Q: The target is a Peptidase A2 domain-containing protein from Poribacteria bacterium.

Target sequence: MLTFRYSRGEYPPAPYITLEITPSGRRRKPIRRRAKLDTGASLTVIPDTLPGRWRIDSVGTATLRAYNGQKSRRPVYVVDVIIGSKRFQDVSVTVAPRRNILLGRDILNQLRITLDGPLQIIDIHDV

Starting nanobody, numbered sequentially: QVQLQESGGGSVQPGGSLTLSCAASGYTFSALGMGWFRQAPGKENEGVAAINRSGGSTTYADSVKGRFTISRDNAKDTVYLRMNSLKPEDTAIYYCASGAANGRLGGAWFYWGQGTQVTVSS

The predicted pose of the binder on its target:
Amino acid sequence: MLTFRYSRGEYPPAPYITLEITPSGRRRKPIRRRAKLDTGASLTVIPDTLPGRWRIDSVGTATLRAYNGQKSRRPVYVVDVIIGSKRFQDVSVTVAPRRNILLGRDILNQLRITLDGPLQIIDIHDV
Amino acid sequence: QVQLQESGGGSVQPGGSLTLSCAASGYTFSALGMGWFRQAPGKENEGVAAINRSGGSTTYADSVKGRFTISRDNAKDTVYLRMNSLKPEDTAIYYCASGAANGRLGGAWFYWGQGTQVTVSS
């Protein structure tokens, strides 16, 4: 089990964890990133600077819907995500102009998670 | 432009067999996973089977394990669903989808076909 604290870098404070990420199929040291837990997202989103840093190509596109219903087409990449001892291989992700990862239901639905709002902590079980 | 086109649907008696095919175009087929989903009248969409981008890993819904087989041919940009021992409860519109490179039914699926009807009745 890993325990994390909500981030106070936004208001109201939001549940963030730290995870590692690396491009799939490459023998590359994973990098650490903060990730916001977002049950409203079906698809995990990574910072748009990472594909260039890794020199990887898009494998396709996905249409994303913003909160206001607007659609955009975004490139898709394939990455591995590591949370504690658990490795999620070949995760299909898209990109956005942001610093932190959005962790979507594609990963969240594979985890048992406790969000404790009053204590502002996150427990991720079985990792 | 991405297109997924299902074929092979039809009507069969209980215990019969069908093989569905899905031809893909407009993207790098071998880079993404493929899946089959179904929707019966008045029911929610259900994941049936999925296969990872290489074809080395498959996942099945409990309701179809042992009866259905997903496979893919990356040289022909085609995914298949062989359905044996069909039951009336398998009656649904079957949709081909692409997305989750790891072949998880609970992953993200970006491309969808129009569907093909499978009807199993006495």
């Amino acid at each position: 089990m890993l325990t994390f604290r909500y981030s106070r870098g936004e208001y109201p404070p939001a549940p963030y964890i730290t995870l590692e990420i690396t491009p799939s199929g490459r023998r590359r040291k994973p990098i650490r990133r903060r990730a916001k837990l977002d049950t409203g997202a079906s698809l995990t989103v990574i910072p748009d600077t990472l594909p260039g840093r890794w020199r990887i190509d898009s494998v396709g596109t996905a249409t994303l819907r913003a909160y206001n219903g607007q659609k955009s087409r975004r490139p898709v990449y394939v990455v591995d995500v590591i949370i504690g001892s658990k490795r999620f291989q070949d995760v299909s992700v898209t990109v956005a102009p942001r610093r932190n990862i959005l962790l979507g239901r594609d990963i969240l639905n594979q985890l048992r998670i406790t969000l404790d709002g009053p204590l502002q902590i996150i427990d991720i079980h079985d990792v | 432009q991405v297109q997924l086109q299902e074929s092979g649907g039809g009507s069969v008696q209980p215990g019969g067999s069908l093989t569905l095919s899905c031809a893909a175009s407009g993207y790098t087929f071998s880079a993404l996973g493929m899946g089959w989903f179904r929707q019966a009248p008045g029911k929610e969409n259900e994941g049936v089977a999925a296969i990872n981008r290489s074809g080395g890993s498959t996942t099945y819904a409990d309701s179809v394990k042992g009866r259905f087989t997903i496979s893919r041919d990356n040289a022909k940009d085609t995914v298949y669903l062989r359905m044996n021992s069909l039951k009336p409860e398998d009656t649904a519109i079957y949709y081909c989808a692409s997305g989750a490179a790891n072949g998880r039914l609970g992953g993200a699926w970006f491309y969808w076909g129009q569907g093909t009807q499978v009807t199993v009745s006495s």

A: Every structure and binding outcome here is a computed prediction, not a measurement.

Q: In the starting binder, our first reference, Leu32 rests on target Val59, Ala101 on target Val78 and Asp90, and Phe110 on target Leu43, Ala62, Val76 and Ser92. Is the L32G, A101I, F110H variant a weaker or stronger predicted partner?

A: Much weaker, it appears from the prediction, with no reliable binding pose. Losing two hydrophobic side chains may matter, as may crowding at 101.

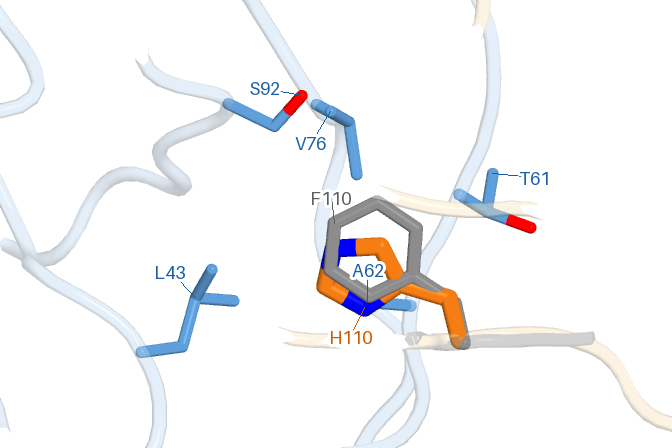
F110H overlaid on the reference pose near target Leu43, Ala62 and Val76, with the old side chain gray, the new orange and target residues blue. These views use one predicted model apiece and draw its polar contacts as dashes; the description keeps to bonds found in a majority of the models.

Q: L32A, R53G and A100V change that leucine, an arginine touching target Val78 and salt-bridged to Asp90, and an alanine grazing target Ser92. Is this a poorer predicted binder than the reference?

A: Yes, far poorer in prediction, and its placement is uncertain. Glycine cannot form the salt bridge, though any of the changes could contribute.

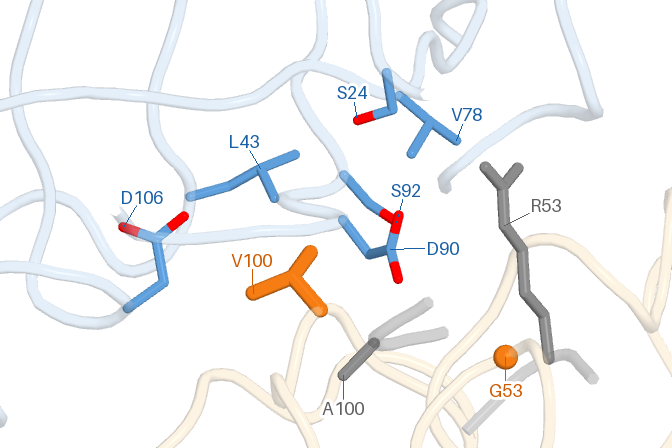
R53G and A100V with target Val78, Asp90 and Ser92.

Q: Binder Gly99 hydrogen-bonds through its backbone to target Ser92, Gly107 brushes target Asp106, and Trp109 has no steady contact. Is the G99L, G107P, W109A variant expected to bind less well than the reference?

A: Yes, much weaker binding is predicted, without a dependable pose. Glycines allow unusual backbone angles, so replacing two may distort the CDR3 loop.

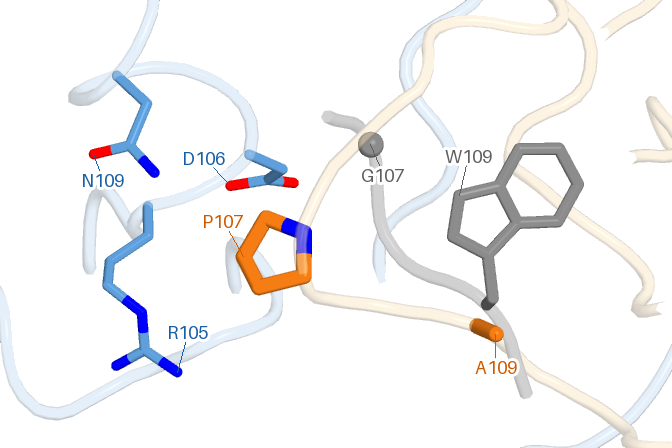
G107P and W109A overlaid on the reference pose near target Asp106 and Asn109.

Q: Binder Asn102 hydrogen-bonds to the backbone of target Gln89 and Asp90, while Gly106 skims target Arg105 and Asp106. Does N102M with G106D and F110S outperform the reference?

A: No, it is predicted to underperform badly, with no convincing pose. Methionine lacks asparagine's polar amide, and serine probably cannot fill Phe110's hydrophobic site.

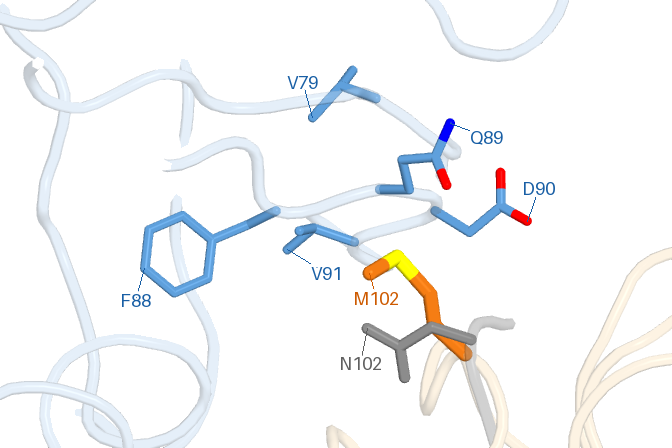
N102M overlaid on the reference pose near target Gln89 and Asp90.

Q: Binder Ala100 grazes target Ser92, Arg104 hydrogen-bonds to target Gln110, and Tyr111 to the backbone of target Thr61. Are A100P, R104Y and Y111L favorable together?

A: Yes, highly favorable in the model, and this becomes the reference. Pro100 still grazes Ser92, Tyr104 lies against Gln110, Leu111 hardly reaches Thr61, and Phe110 loses its packing on Ser92. The contacts don't explain the gain, though proline might stiffen the loop usefully.

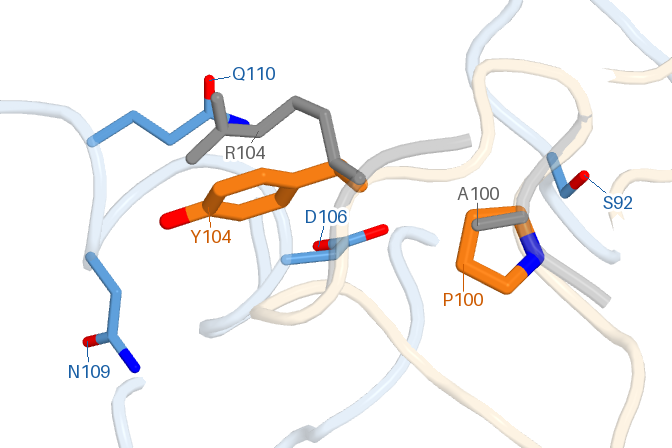
R104Y and A100P with target Ser92, Asp106 and Gln110.

Q: Binder Tyr27 lightly touches target Val59 and Gly60. What's the binding verdict on Y27W?

A: Indifferent: no real predicted change, so the reference stays. Tryptophan covers target Val59 through Thr61 and hydrogen-bonds to Thr61's backbone, while binder Phe110 gains target Leu64. But binder Thr28 and Leu32 lose their hold on Val59, which may cancel the benefit.

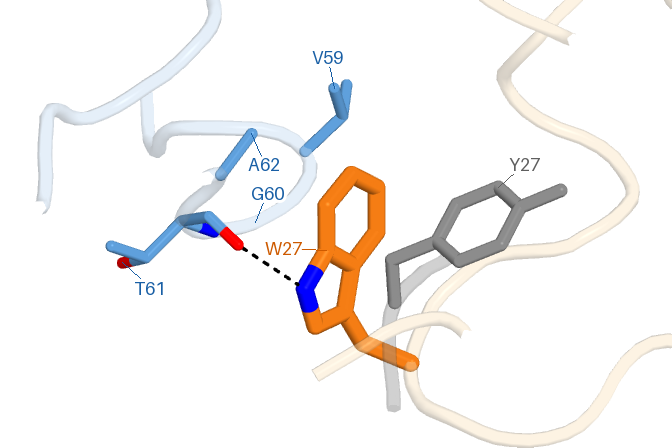
Y27W with target Val59, Gly60 and Thr61.

Q: R53V replaces the arginine paired with target Asp90. Is it a weaker or stronger predicted partner?

A: Much weaker as modelled, and no trustworthy pose emerges. This single change shows how much the prediction depends on Arg53, probably because short, neutral valine cannot pair with the carboxylate.

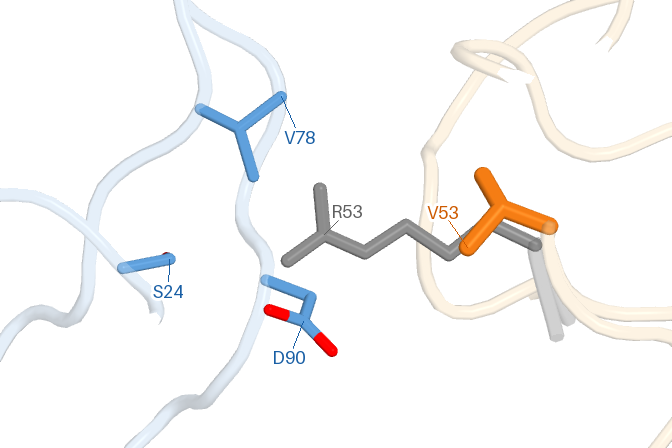
R53V with target Ser24, Val78 and Asp90.

Q: R53W, P100K and G106N alter that arginine and two residues just brushing target Ser92 and Asp106. Is this a poorer binder in the prediction?

A: Yes, a far poorer predicted binder, with no settled placement. Losing the salt bridge could be enough, but the changes are not separated.

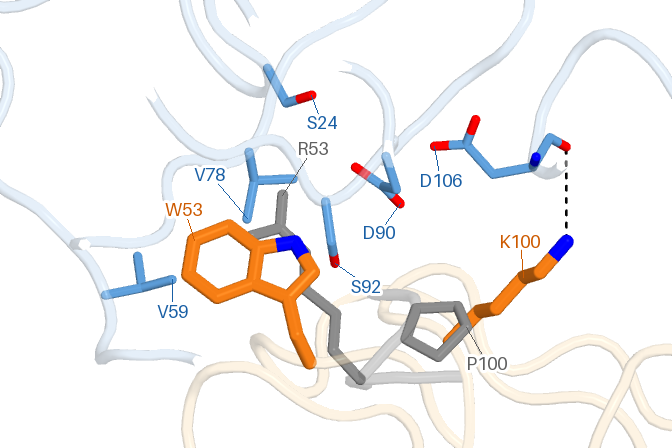
R53W and P100K with target Asp90, Ser92 and Asp106.

Q: Binder Gly99 bonds to target Ser92, Tyr104 rests on target Gln110, and Gly107 skims target Asp106. Is the variant with G99L, Y104W and G107A expected to bind less well?

A: Yes, far weaker binding is predicted, and the pose is unreliable. Both glycines are again replaced, which may strain the loop, though the larger ring could also interfere.

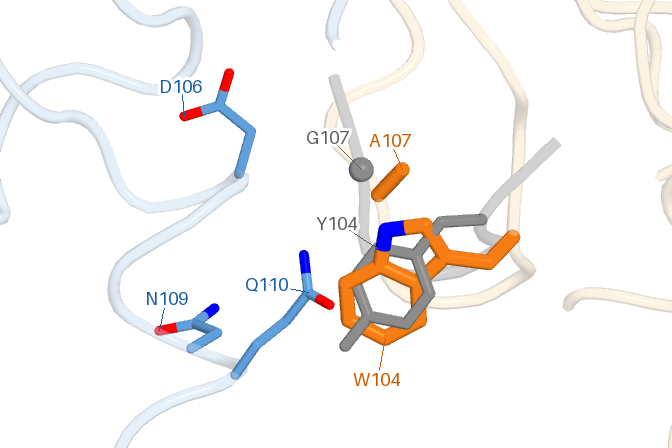
Y104W and G107A overlaid on the reference pose near target Asp106 and Gln110.

Q: Does R53F, at the salt bridge to target Asp90, outperform the reference?

A: No, it is predicted to underperform. The ring does lie against Asp90, suggesting that its bulk preserves some contact but cannot replace the charge pairing.

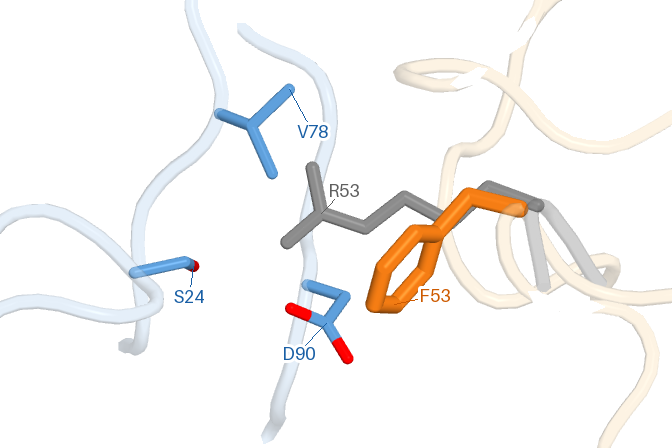
R53F with target Val78 and Asp90.

Q: Binder Ala108 sits against target Leu43. Is A108V a favorable change?

A: Yes, favorable in prediction, and it joins the reference. Valine keeps Leu43 and also reaches target Ser42, so its extra methyl groups probably fill spare room.

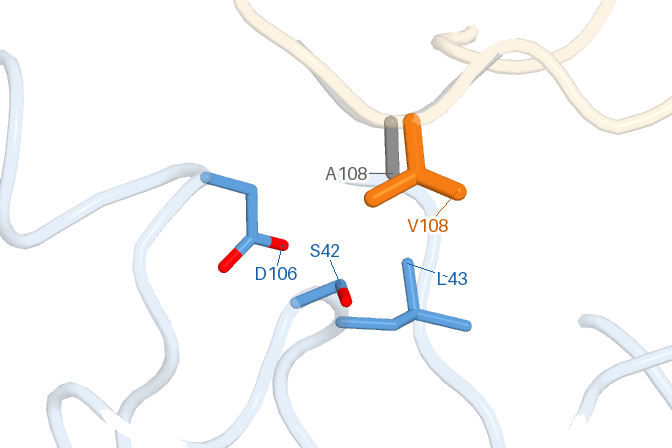
A108V with target Ser42 and Leu43.

Q: Binder Gly56 makes no lasting target contact. What's the verdict on G56D?

A: Indifferent: predicted binding is about the same, and the change is not kept. Aspartate also stays clear of the target, presumably explaining the tolerance.

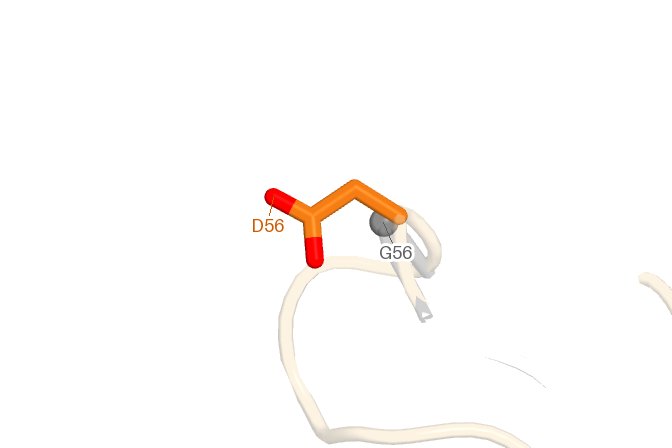
G56D, with no target residue close enough to draw.

Q: Binder Thr28 pairs backbone to backbone with target Val59, Arg53 bridges to target Asp90, and Asn102 bonds to target Gln89 and Asp90. Is T28I with R53K and N102G a weaker or stronger predicted partner?

A: It is predicted to be much weaker, with no credible pose. Lysine keeps the charge but has a different reach, and glycine removes the amide, so both grips on Asp90 may suffer.

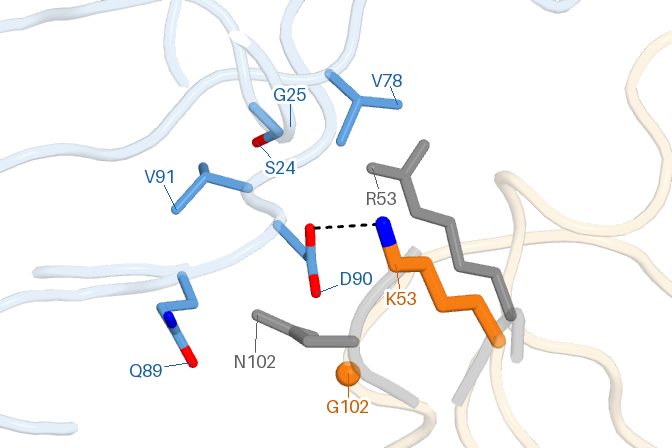
R53K and N102G with target Gln89 and Asp90.

Q: T28L, G99P and Y104R change residues contacting target Val59, Ser92 and Gln110, respectively. Is this a poorer predicted binder?

A: Yes, far poorer as modelled, and it cannot be placed reliably. Arg104 was compatible with the starting pose, so suspicion falls more on the others, especially proline, which restricts the backbone and lacks an amide hydrogen.

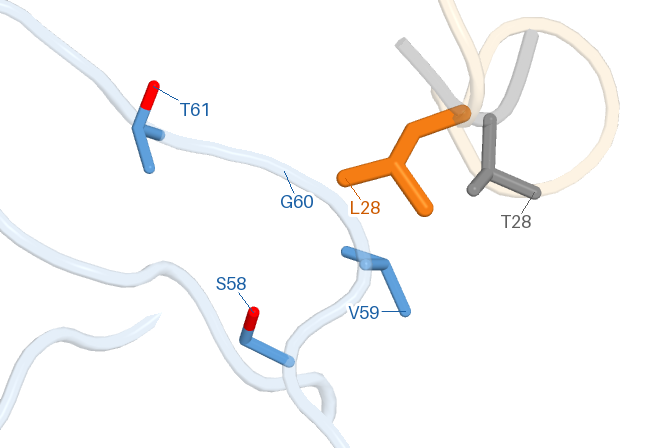
T28L overlaid on the reference pose near target Ser58, Val59 and Gly60.

Q: Binder Arg53 and Ala101 both meet target Asp90, Ala101 also touches target Val78 and bonds to Ser92, and Tyr104 meets target Gln110. Is the R53K, A101G, Y104G variant expected to bind less well?

A: Yes, much weaker binding is predicted, with the pose unresolved. Two new glycines remove packing surface and may loosen CDR3. Lysine's own effect remains unknown.

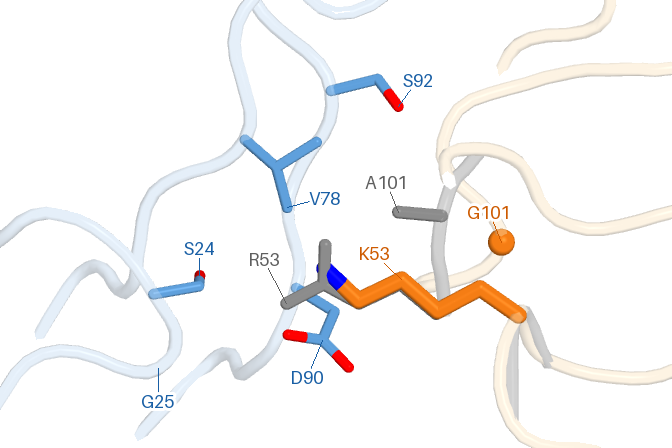
R53K and A101G overlaid on the reference pose near target Val78, Asp90 and Ser92.

Q: Binder Thr28 and Leu32 flank target Val59, and Asn102 holds the backbone of target Gln89 and Asp90. Does T28W with L32V and N102Y outperform the reference?

A: No, it falls far short in prediction and has no dependable pose. Large rings may fit poorly where the two chains' backbones meet closely.

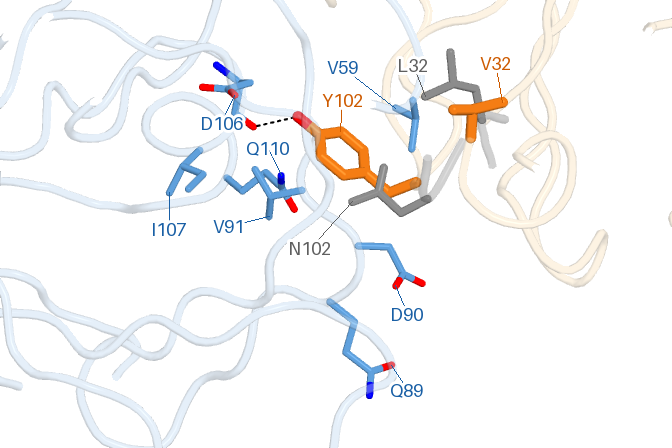
N102Y and L32V with target Val59, Gln89 and Asp90.

Q: Binder Tyr27 grazes target Val59, Thr28 bonds to it, and Arg53 pairs with target Asp90. Are Y27H, T28S and R53G favorable?

A: No, strongly unfavorable in the model. His27 and Gly53 make no steady contact, and Ser28 only brushes Val59. Binder Leu32, Gly99 and Phe110 also lose contacts with target Val59, Ser92 and Val76, respectively, suggesting that the whole interface loosens.

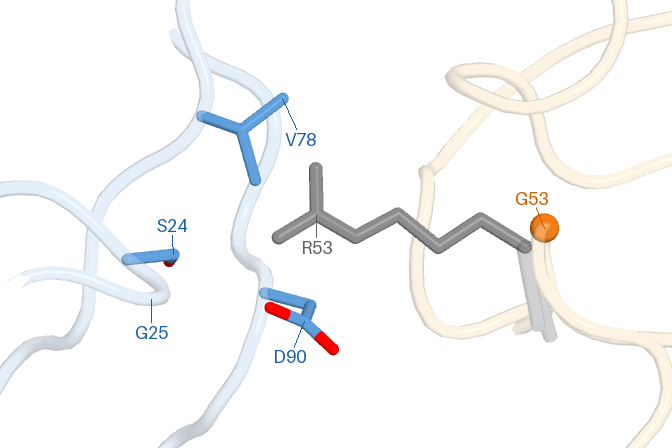
R53G with target Val78 and Asp90.

Q: Binder Tyr27 grazes target Val59, Ala31 rests on it, and Leu111 hardly reaches target Thr61. What's the verdict on Y27W, A31G and L111Y?

A: Favorable: stronger predicted binding, and all are kept. Trp27 and Gly31 touch the target only lightly, while Tyr111 regains the hydrogen bond to Thr61's backbone and lies on Thr61 and Ala62. That plausibly helps, especially as Y27W alone was neutral earlier, but no variant isolates it.

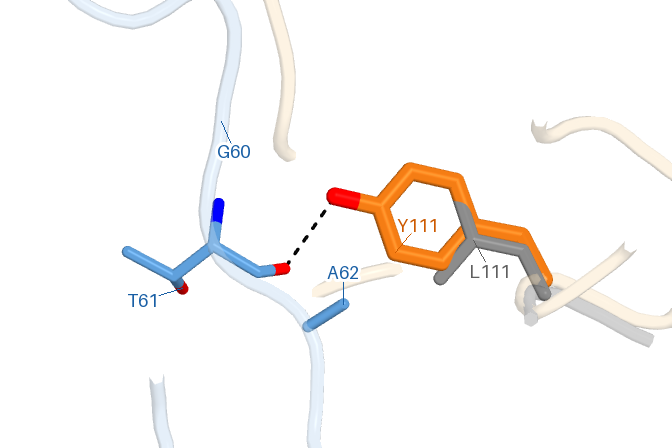
L111Y with target Gly60, Thr61 and Ala62.

Q: Which design is best overall?

A: That last variant, predicted to bind far better than the start, with a confidently modelled interface. It carries Y27W, A31G, A100P, R104Y and A108V, with Tyr111 restored.

Final sequence: QVQLQESGGGSVQPGGSLTLSCAASGWTFSGLGMGWFRQAPGKENEGVAAINRSGGSTTYADSVKGRFTISRDNAKDTVYLRMNSLKPEDTAIYYCASGPANGYLGGVWFYWGQGTQVTVSS

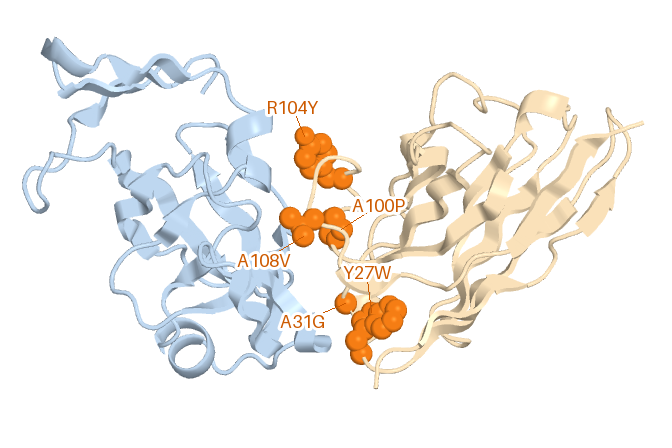
The final complex, with the target pale blue, the binder pale orange and side chains differing from the start as orange spheres.

Q: What does this target want from a binder?

A: The predictions favor a firm hold around target Asp90: arginine at binder position 53 for the salt bridge, and asparagine at 102 for backbone hydrogen bonds. Small Gly99 and Ala101 bond through their backbones to target Ser92. Along the target strand from Val59 to Ala62, the favored design uses Thr28 for backbone pairing, Leu32 for hydrophobic contact and Tyr111 for packing and a hydrogen bond. Phe110 covers target Ala62 and Val76, Tyr104 meets target Gln110, and valine suits position 108 better than alanine, beside target Leu43.

The predictions argue most directly against neutral replacements for Arg53. They also discourage replacing the CDR3 glycines, Asn102 or Phe110, or shrinking Leu32, although that evidence comes only from combined changes.